# Binder variants against an Actinomycetes SAM-dependent methyltransferase

The target is a SAM-dependent methyltransferase from Actinomycetes.

Target sequence: MSVSPHHPGATAPSTPDDLYVIPPPWDIGRPQRAFVSLGDSGVIRGRVLDAGCGTGEHTLMASALGLDATGIDLAVRALDIAEEKARARGRKVRFLCHDALELDGLGEQFDTVLDCGLFHVFAGEERIAYVDGLRSVLRPGGRYFMLCISDRERGAWGPVHNVTRDDINAVFADGWQIDSVGSSAIQISTDPGHVEAWLVATTRI

Starting binder sequence: MTREEQAALEEDVAEIAVRLWNEVPEDTHLEFLWTYKVFKRRAGSRRLGDEELQALGDATIEAAKAYVRAKQ

In silico complex, binder last:
Amino acid sequence: MSVSPHHPGATAPSTPDDLYVIPPPWDIGRPQRAFVSLGDSGVIRGRVLDAGCGTGEHTLMASALGLDATGIDLAVRALDIAEEKARARGRKVRFLCHDALELDGLGEQFDTVLDCGLFHVFAGEERIAYVDGLRSVLRPGGRYFMLCISDRERGAWGPVHNVTRDDINAVFADGWQIDSVGSSAIQISTDPGHVEAWLVATTRI
Amino acid sequence: MTREEQAALEEDVAEIAVRLWNEVPEDTHLEFLWTYKVFKRRAGSRRLGDEELQALGDATIEAAKAYVRAKQ
């Protein structure tokens, strides 16, 4: 059964095998608008880690800016796609199969960490462990930028957590400066085309 | 965990998702796909026992049902 030409950008799965081949909704085939804007403003600098890089658009964006970029994810199929994109675009970037809850195991430090939709999958002790790991891989004065689903989003997404300003203030209360928390959006491939988000900028103290 | 071990874990999670496919209403399969991709990301980040994998699968079912209700 074919998808009607009146429904661009969204394809309903028709078989269980579609679970493996259809991209997740946040993978729109280009960098999220919020991160394009950060790149254009010049705040993404130095050695860049893309935490939860998926198929690599933000890692590749950082490389296109002339930066030394590394992407990490546990989704092996996504990393295979990211590596093919890098080859096709002539980009020399590093993609690693690595658990973002074990960031201290990377054994390196970065100037900038990008997070597009990773933080909001964590709660409780995992959220604490993740943020502790971010401190371990950022140099003092290094910056972390995240785009996460906000509590202004009316939908419930089950395994992800709509993040409040209070959540952000609590988790970055110690050892961080919160530079900004702004209303933003995550573009998605299905209706309504976006979800309400926070764009958060922090600096490691 | 090696990339090879991670791929094998992804297959284990996929087997659970295929089983659950038949337990959710057909008009939720798009939402189920997206919820599964989020759960696969979490399941792949740690070694999970059978009970933990089942609990993630059950949460996936409930998330898909809730999403469909919210769209109605």
């Amino acid at each position: 059964m074919s998808v009607s030409p009146h429904h661009p950008g969204a394809t309903a799965p028709s078989t269980p095998d579609d679970l493996y081949v259809i991209p997740p909704p946040w993978d729109i085939g280009r960098p999220q608008r919020a991160f394009v804007s950060l790149g254009d403003s010049g705040v993404i600098r130095g050695r860049v880690l893309d935490a939860g890089c998926g198929t690599g658009e933000h890692t590749l964006m950082a490389s296109a800016l002339g930066l030394d970029a590394t992407g990490i994810d546990l989704a092996v199929r996504a990393l295979d796609i990211a590596e093919e994109k890098a080859r096709a675009r002539g980009r020399k970037v590093r993609f690693l199969c690595h658990d973002a809850l074990e960031l201290d195991g990377l054994g390196e430090q970065f100037d900038t960490v990008l997070d597009c939709g990773l933080f909001h999958v964590f709660a409780g002790e995992e959220r604490i462990a993740y943020v502790d790991g971010l401190r371990s891989v950022l140099r003092p004065g290094g910056r972390y930028f995240m785009l996460c689903i906000s509590d202004r989003e009316r939908g419930a997404w089950g395994p992800v957590h709509n993040v409040t300003r209070d959540d952000i203030n609590a988790v970055f209360a110690d050892g961080w400066q919160i530079d900004s928390v702004g209303s933003s959006a995550i573009q998605i491939s299905t209706d309504p085309g976006h979800v309400e988000a926070w764009l958060v900028a922090t600096t490691r103290i | 965990m090696t990339r090879e071990e991670q791929a094998a874990l992804e297959e284990d999670v996929a087997e659970i998702a295929v089983r659950l496919w038949n337990e959710v209403p057909e008009d939720t399969h798009l939402e189920f796909l997206w919820t599964y991709k989020v759960f696969k990301r979490r399941a792949g980040s740690r070694r999970l026992g059978d009970e933990e994998l089942q609990a993630l699968g059950d949460a996936t079912i409930e998330a898909a049902k809730a999403y469909v209700r919210a769209k109605q």

None of these binders has been made or assayed, so every structure and outcome is a computed prediction.

1. The first variant makes the change E10Q in the starting binder, which is the reference until a variant outranks it. E10, on helix 1, lies against the target's A75 and V76 and hydrogen-bonds to the V76 backbone. The change is predicted to be tolerated, and the reference stays. The variant cannot be placed reliably, though an amide could plausibly keep that hydrogen bond.

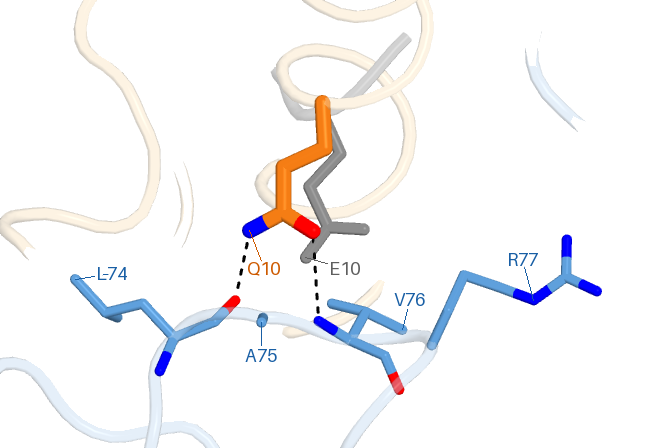
E10Q, with the old side chain gray, the new one orange, and target residues L74, A75, V76 and R77 blue. In every panel, a dashed line is a polar contact in that particular model; the text goes by what most predictions agree on, which may be fewer bonds.

2. Next come R3G, A17V and R42P. R3 touches the target's V76 and C97 and pairs with D80 and E83, A17 grazes target L19, and R42 engages target V121 and E126. Together they are predicted to be damaging. No dependable binding geometry emerges, but lost salt bridges or a proline in helix 2 could be responsible.

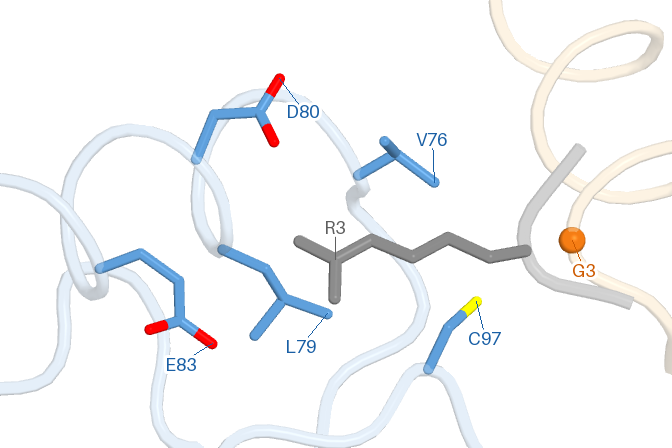
R3G beside target V76, D80, E83 and C97.

3. G44L replaces a helix 2 glycine that only just reaches the target's L74. It is predicted to be strongly advantageous, and this variant becomes the reference. L44 rests against L74, while the binder's E10 and E11 gain polar contacts with target R77. Leucine probably covers hydrophobic surface that glycine leaves open, and may also steady the helix.

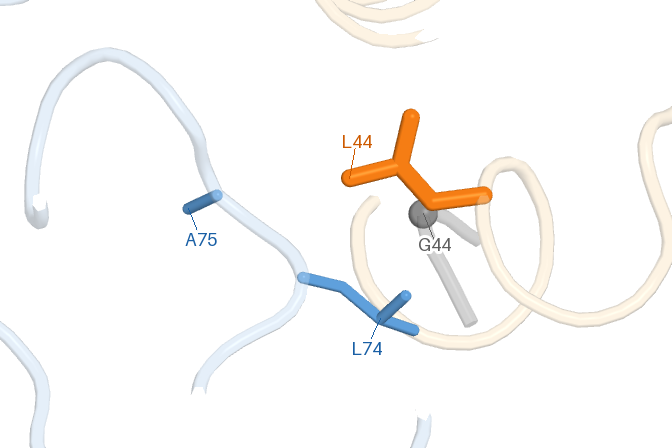
G44L beside target L74 and A75.

4. This variant combines E10N, W34F and K37Q. E10 bonds to the target backbone at V76 and R77, W34 sits among target P25, W26, I149, W157 and I188, and K37 reaches past target W26 and V121 to the G117 backbone. The set is predicted to be severely damaging. N10 still finds backbone partners, but F34 loses P25 and I188, and Q37 keeps only W26. The smaller side chains seem to fall short, though the blame cannot be divided.

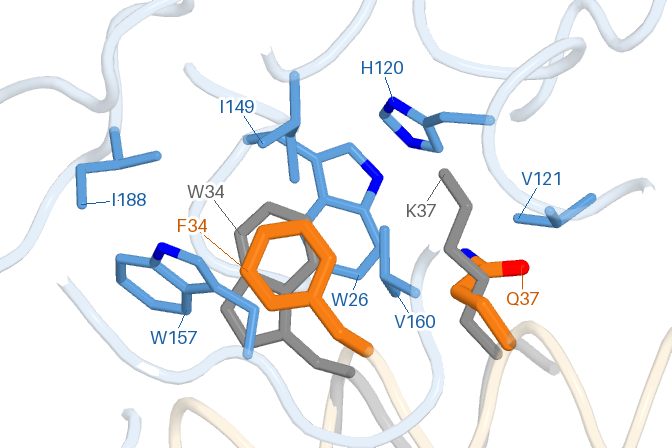
W34F and K37Q among target W26, V121, I149, W157 and I188.

5. E11D shortens the helix 1 acid that forms a salt bridge with target R77. The prediction is that this is damaging. D11 keeps the bridge and adds a hydrogen bond to target Y20, so the contacts do not explain the loss.

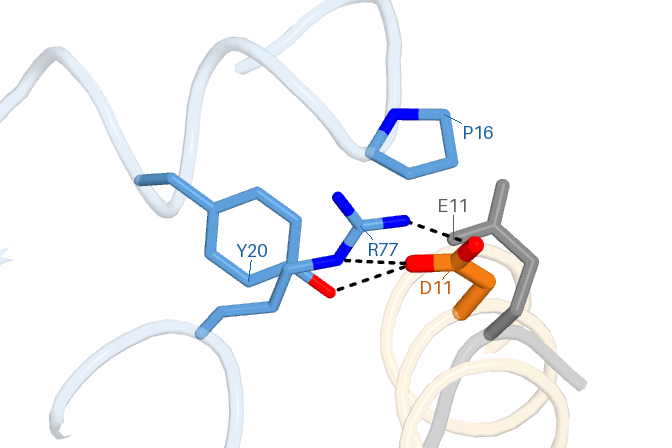
E11D with target P16, Y20 and R77.

6. E10P replaces the glutamate that touches target A75 and bonds to the backbone of V76 and R77. Proline is predicted to be highly damaging, and the binder's placement becomes uncertain. It cannot make those side-chain hydrogen bonds and probably distorts helix 1 as well.

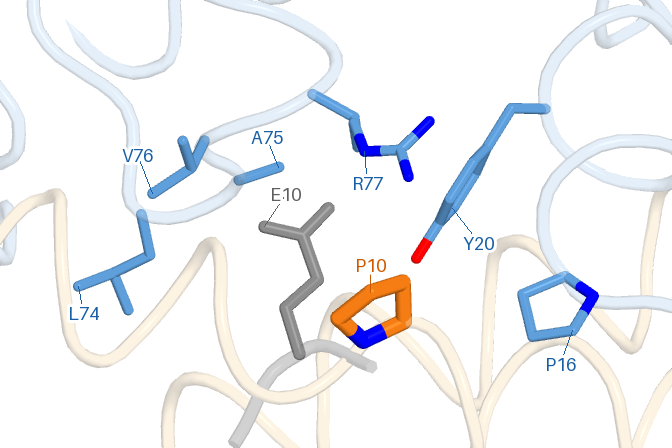
E10P, laid onto the earlier design's pose, near target A75, V76 and R77.

7. L33S puts a small polar residue in place of a helix 2 leucine that leans on the target's P25. This is predicted to be tolerated, leaving the reference as it is. S33 still touches that proline, and the binder's L30 picks up target W157, suggesting that bulk at position 33 is dispensable.

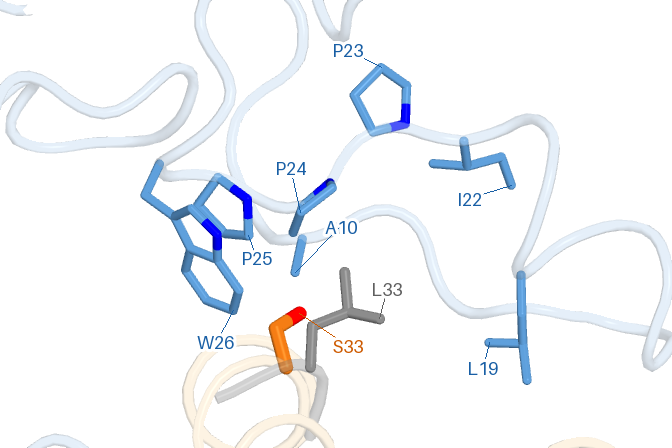
L33S near target I22, P24, P25 and W26.

8. E11D returns alongside E15Q and Y67L. E11 pairs with target R77, E15 touches target P16, and Y67, on helix 3, meets target A156 and bonds to the G158 backbone. Predicted to be advantageous, the combination becomes the reference. D11 holds R77 and hydrogen-bonds to target Y20, which the binder's E10 now also reaches. Q15 stays on P16, and L67 has no consistent partner. Since E11D alone scores as a loss, the gain presumably depends on one or both companion changes.

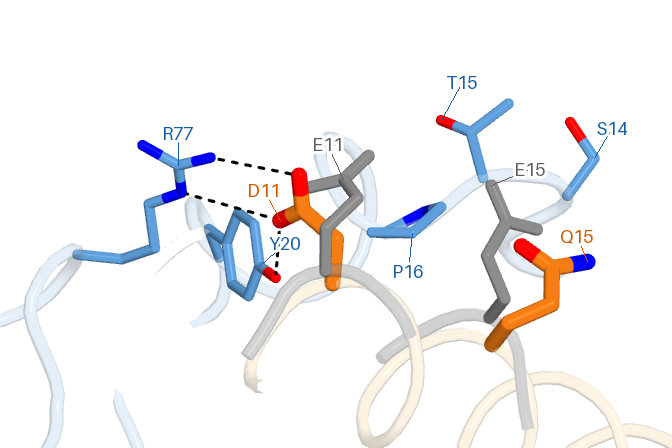
E11D and E15Q with target P16, Y20 and R77.

9. R41K swaps one positive side chain for another on helix 2, where R41 lies against target F122 and pairs with E126. The swap is predicted to be damaging. K41 turns to target W26, V121 and the G117 backbone, the binder shifts, and helix 1 loses some of its hold on target Y20. Charge alone seems insufficient, and arginine's reach and broad guanidinium group may be what suits this site.

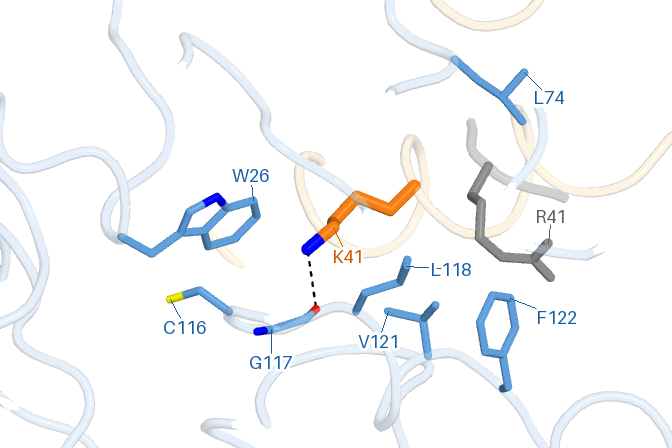
R41K among target W26, G117, V121 and F122.

10. R3L is paired with L33S. R3 touches target V76 and forms salt bridges with D80 and E83, while L33 covers target P24 and P25. The pair is predicted to be advantageous, and both changes enter the reference. L3 settles on target C97, S33 meets target P24 and W26, and the binder gains contacts with the target's H6 and H7. The R3 bridges thus look expendable. L33S was neutral in an earlier background, but neither change is isolated in this one.

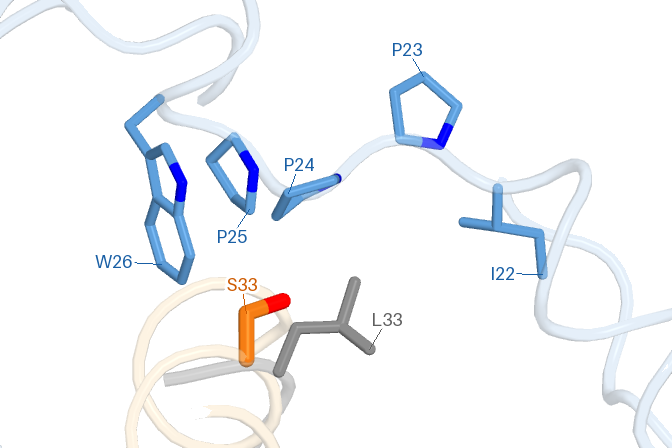
L33S along the target stretch from I22 to W26.

11. Y36K and R41S both alter helix 2, where Y36 rests on target L19 and R41 engages target F122 and E126. This variant is predicted to be severely damaging, and it has no trustworthy placement. A charge beside L19 and a serine too short to reach E126 are both plausible causes.

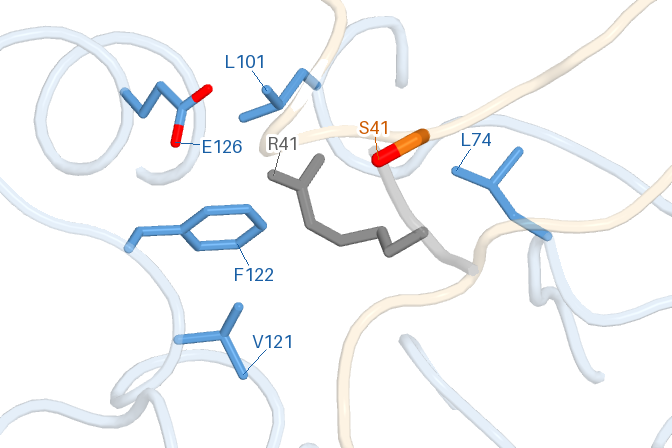
R41S near target V121, F122 and E126.

12. Here the changes are D11E, K40T and R41K. On the target, D11 contacts Y20 and R77, K40 touches A75, and R41 meets F122 and E126. The result is predicted to be very damaging, with the new contacts unresolved. R41K probably contributes, given its earlier effect alone, and β-branched threonine may weaken helix 2.

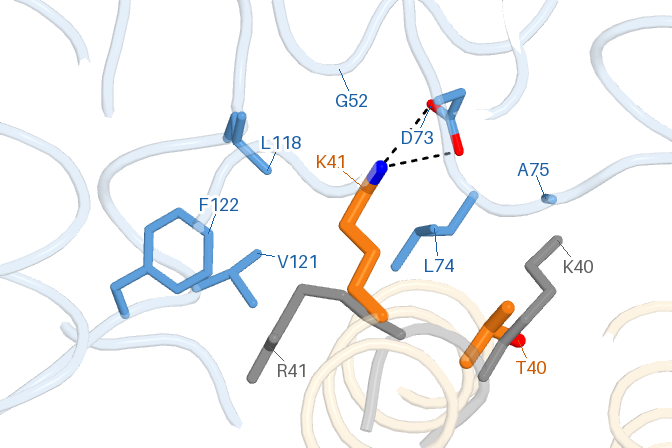
R41K and K40T near target D73, L74, A75, V121 and F122.

13. E10D, A14L and R41Y are made together. E10 bonds to the target backbone at V76 and R77, A14 fits against target P16 and Y20, and R41 pairs with target E126 beside F122. The trio is predicted to be strongly damaging. D10 keeps only its R77 bond and L14 only Y20. Y41 makes broad contact, including target L74, D99 and F122, but lacks the salt bridge. That added surface apparently cannot offset the losses.

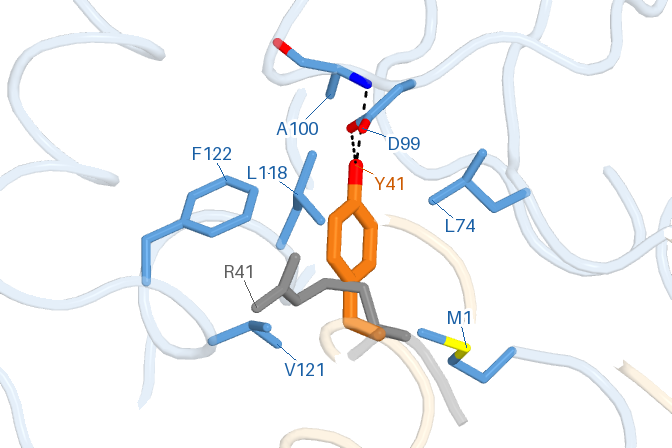
R41Y among target L74, D99, A100, V121 and F122.

14. W21V, W34L and R41I introduce smaller aliphatic side chains. W21 contacts target H7, A10, P13 and I22, W34 nestles among target W26, H120, I149, W157 and V160, and R41 holds target F122 and E126. These changes are predicted to be highly damaging. The binder shifts, V21 retains only P13, L34 loses H120 and I149, and I41 touches just target V121. Hydrophobicity probably cannot replace the tryptophans' size, though the lost salt bridge could also account for the result.

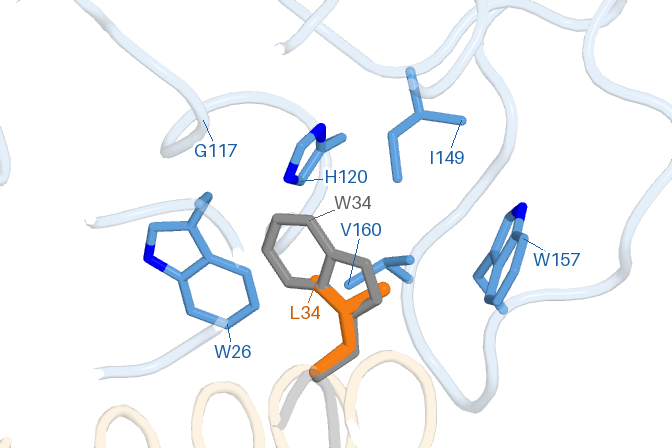
W34L among target W26, H120, I149, W157 and V160.

15. A7D and D11Y sit a turn apart on helix 1. A7 brushes target V76 and R77, while D11 bonds to target Y20 and pairs with R77. The double change is predicted to be tolerated and is not carried forward. D7 takes over the R77 salt bridge, and Y11 lies against target P16 and Y20. It appears that either turn can supply the acid.

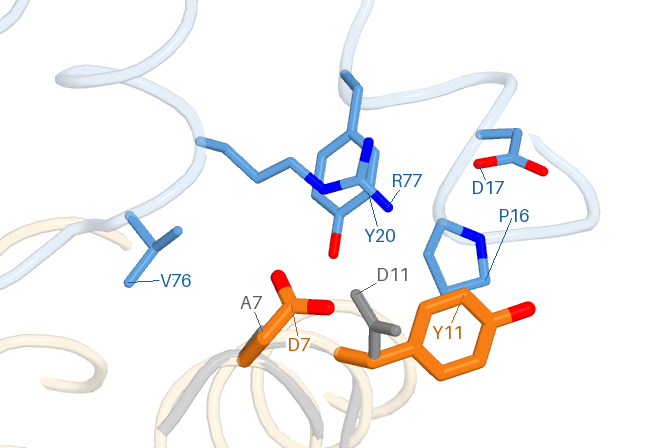
D11Y and A7D with target P16, Y20, V76 and R77.

16. L3F enlarges the residue on target C97, and E10R reverses the charge that meets the target backbone at V76 and R77. The pair is predicted to be severely damaging, and no reliable complex results. E10R is the likelier cause, since arginine cannot accept hydrogen bonds as glutamate does and may repel R77, but L3F is not tested separately.

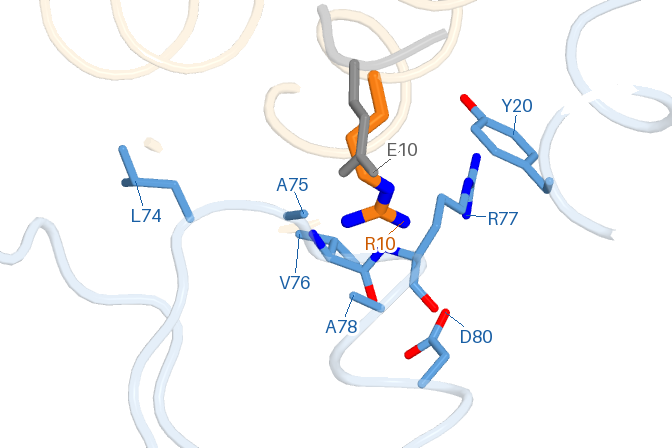
E10R, laid onto the earlier design's pose, near target Y20, A75, V76 and R77.

The best design overall is variant 10, which carries R3L, E11D, E15Q, L33S, G44L and Y67L. It is predicted to be far better than the start, and its interface is modelled with confidence.

Final sequence: MTLEEQAALEDDVAQIAVRLWNEVPEDTHLEFSWTYKVFKRRALSRRLGDEELQALGDATIEAAKALVRAKQ

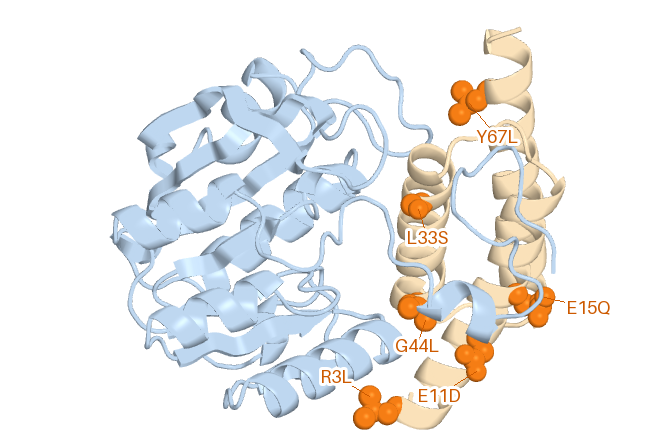
The final complex, with the target pale blue, the binder pale orange, and side chains that differ from the start as orange spheres.

On helix 2, the predictions favor leucine at position 44 against target L74, the only change that is advantageous alone. They also favor arginine at 41, spanning target F122 and E126, where even lysine does worse. W34 in the pocket lined by target W26 and W157, K37 reaching the target's G117 backbone, and Y36 on target L19 look worth keeping, although that evidence comes from combined changes.

On helix 1, the models prefer a hydrogen-bond acceptor of glutamate's length at position 10, facing the target backbone at V76 and R77, and glutamine is tolerated there. Less directly, they support an acid at 7 or 11 for target R77 and a large aromatic at 21 against the target's N-terminal segment. Position 3 can take leucine, and position 33 on helix 2 can be small. The predictions argue against prolines within these helices, a positive charge at 10, smaller replacements for the interface tryptophans, and giving up R41, even for a residue that touches more of the target.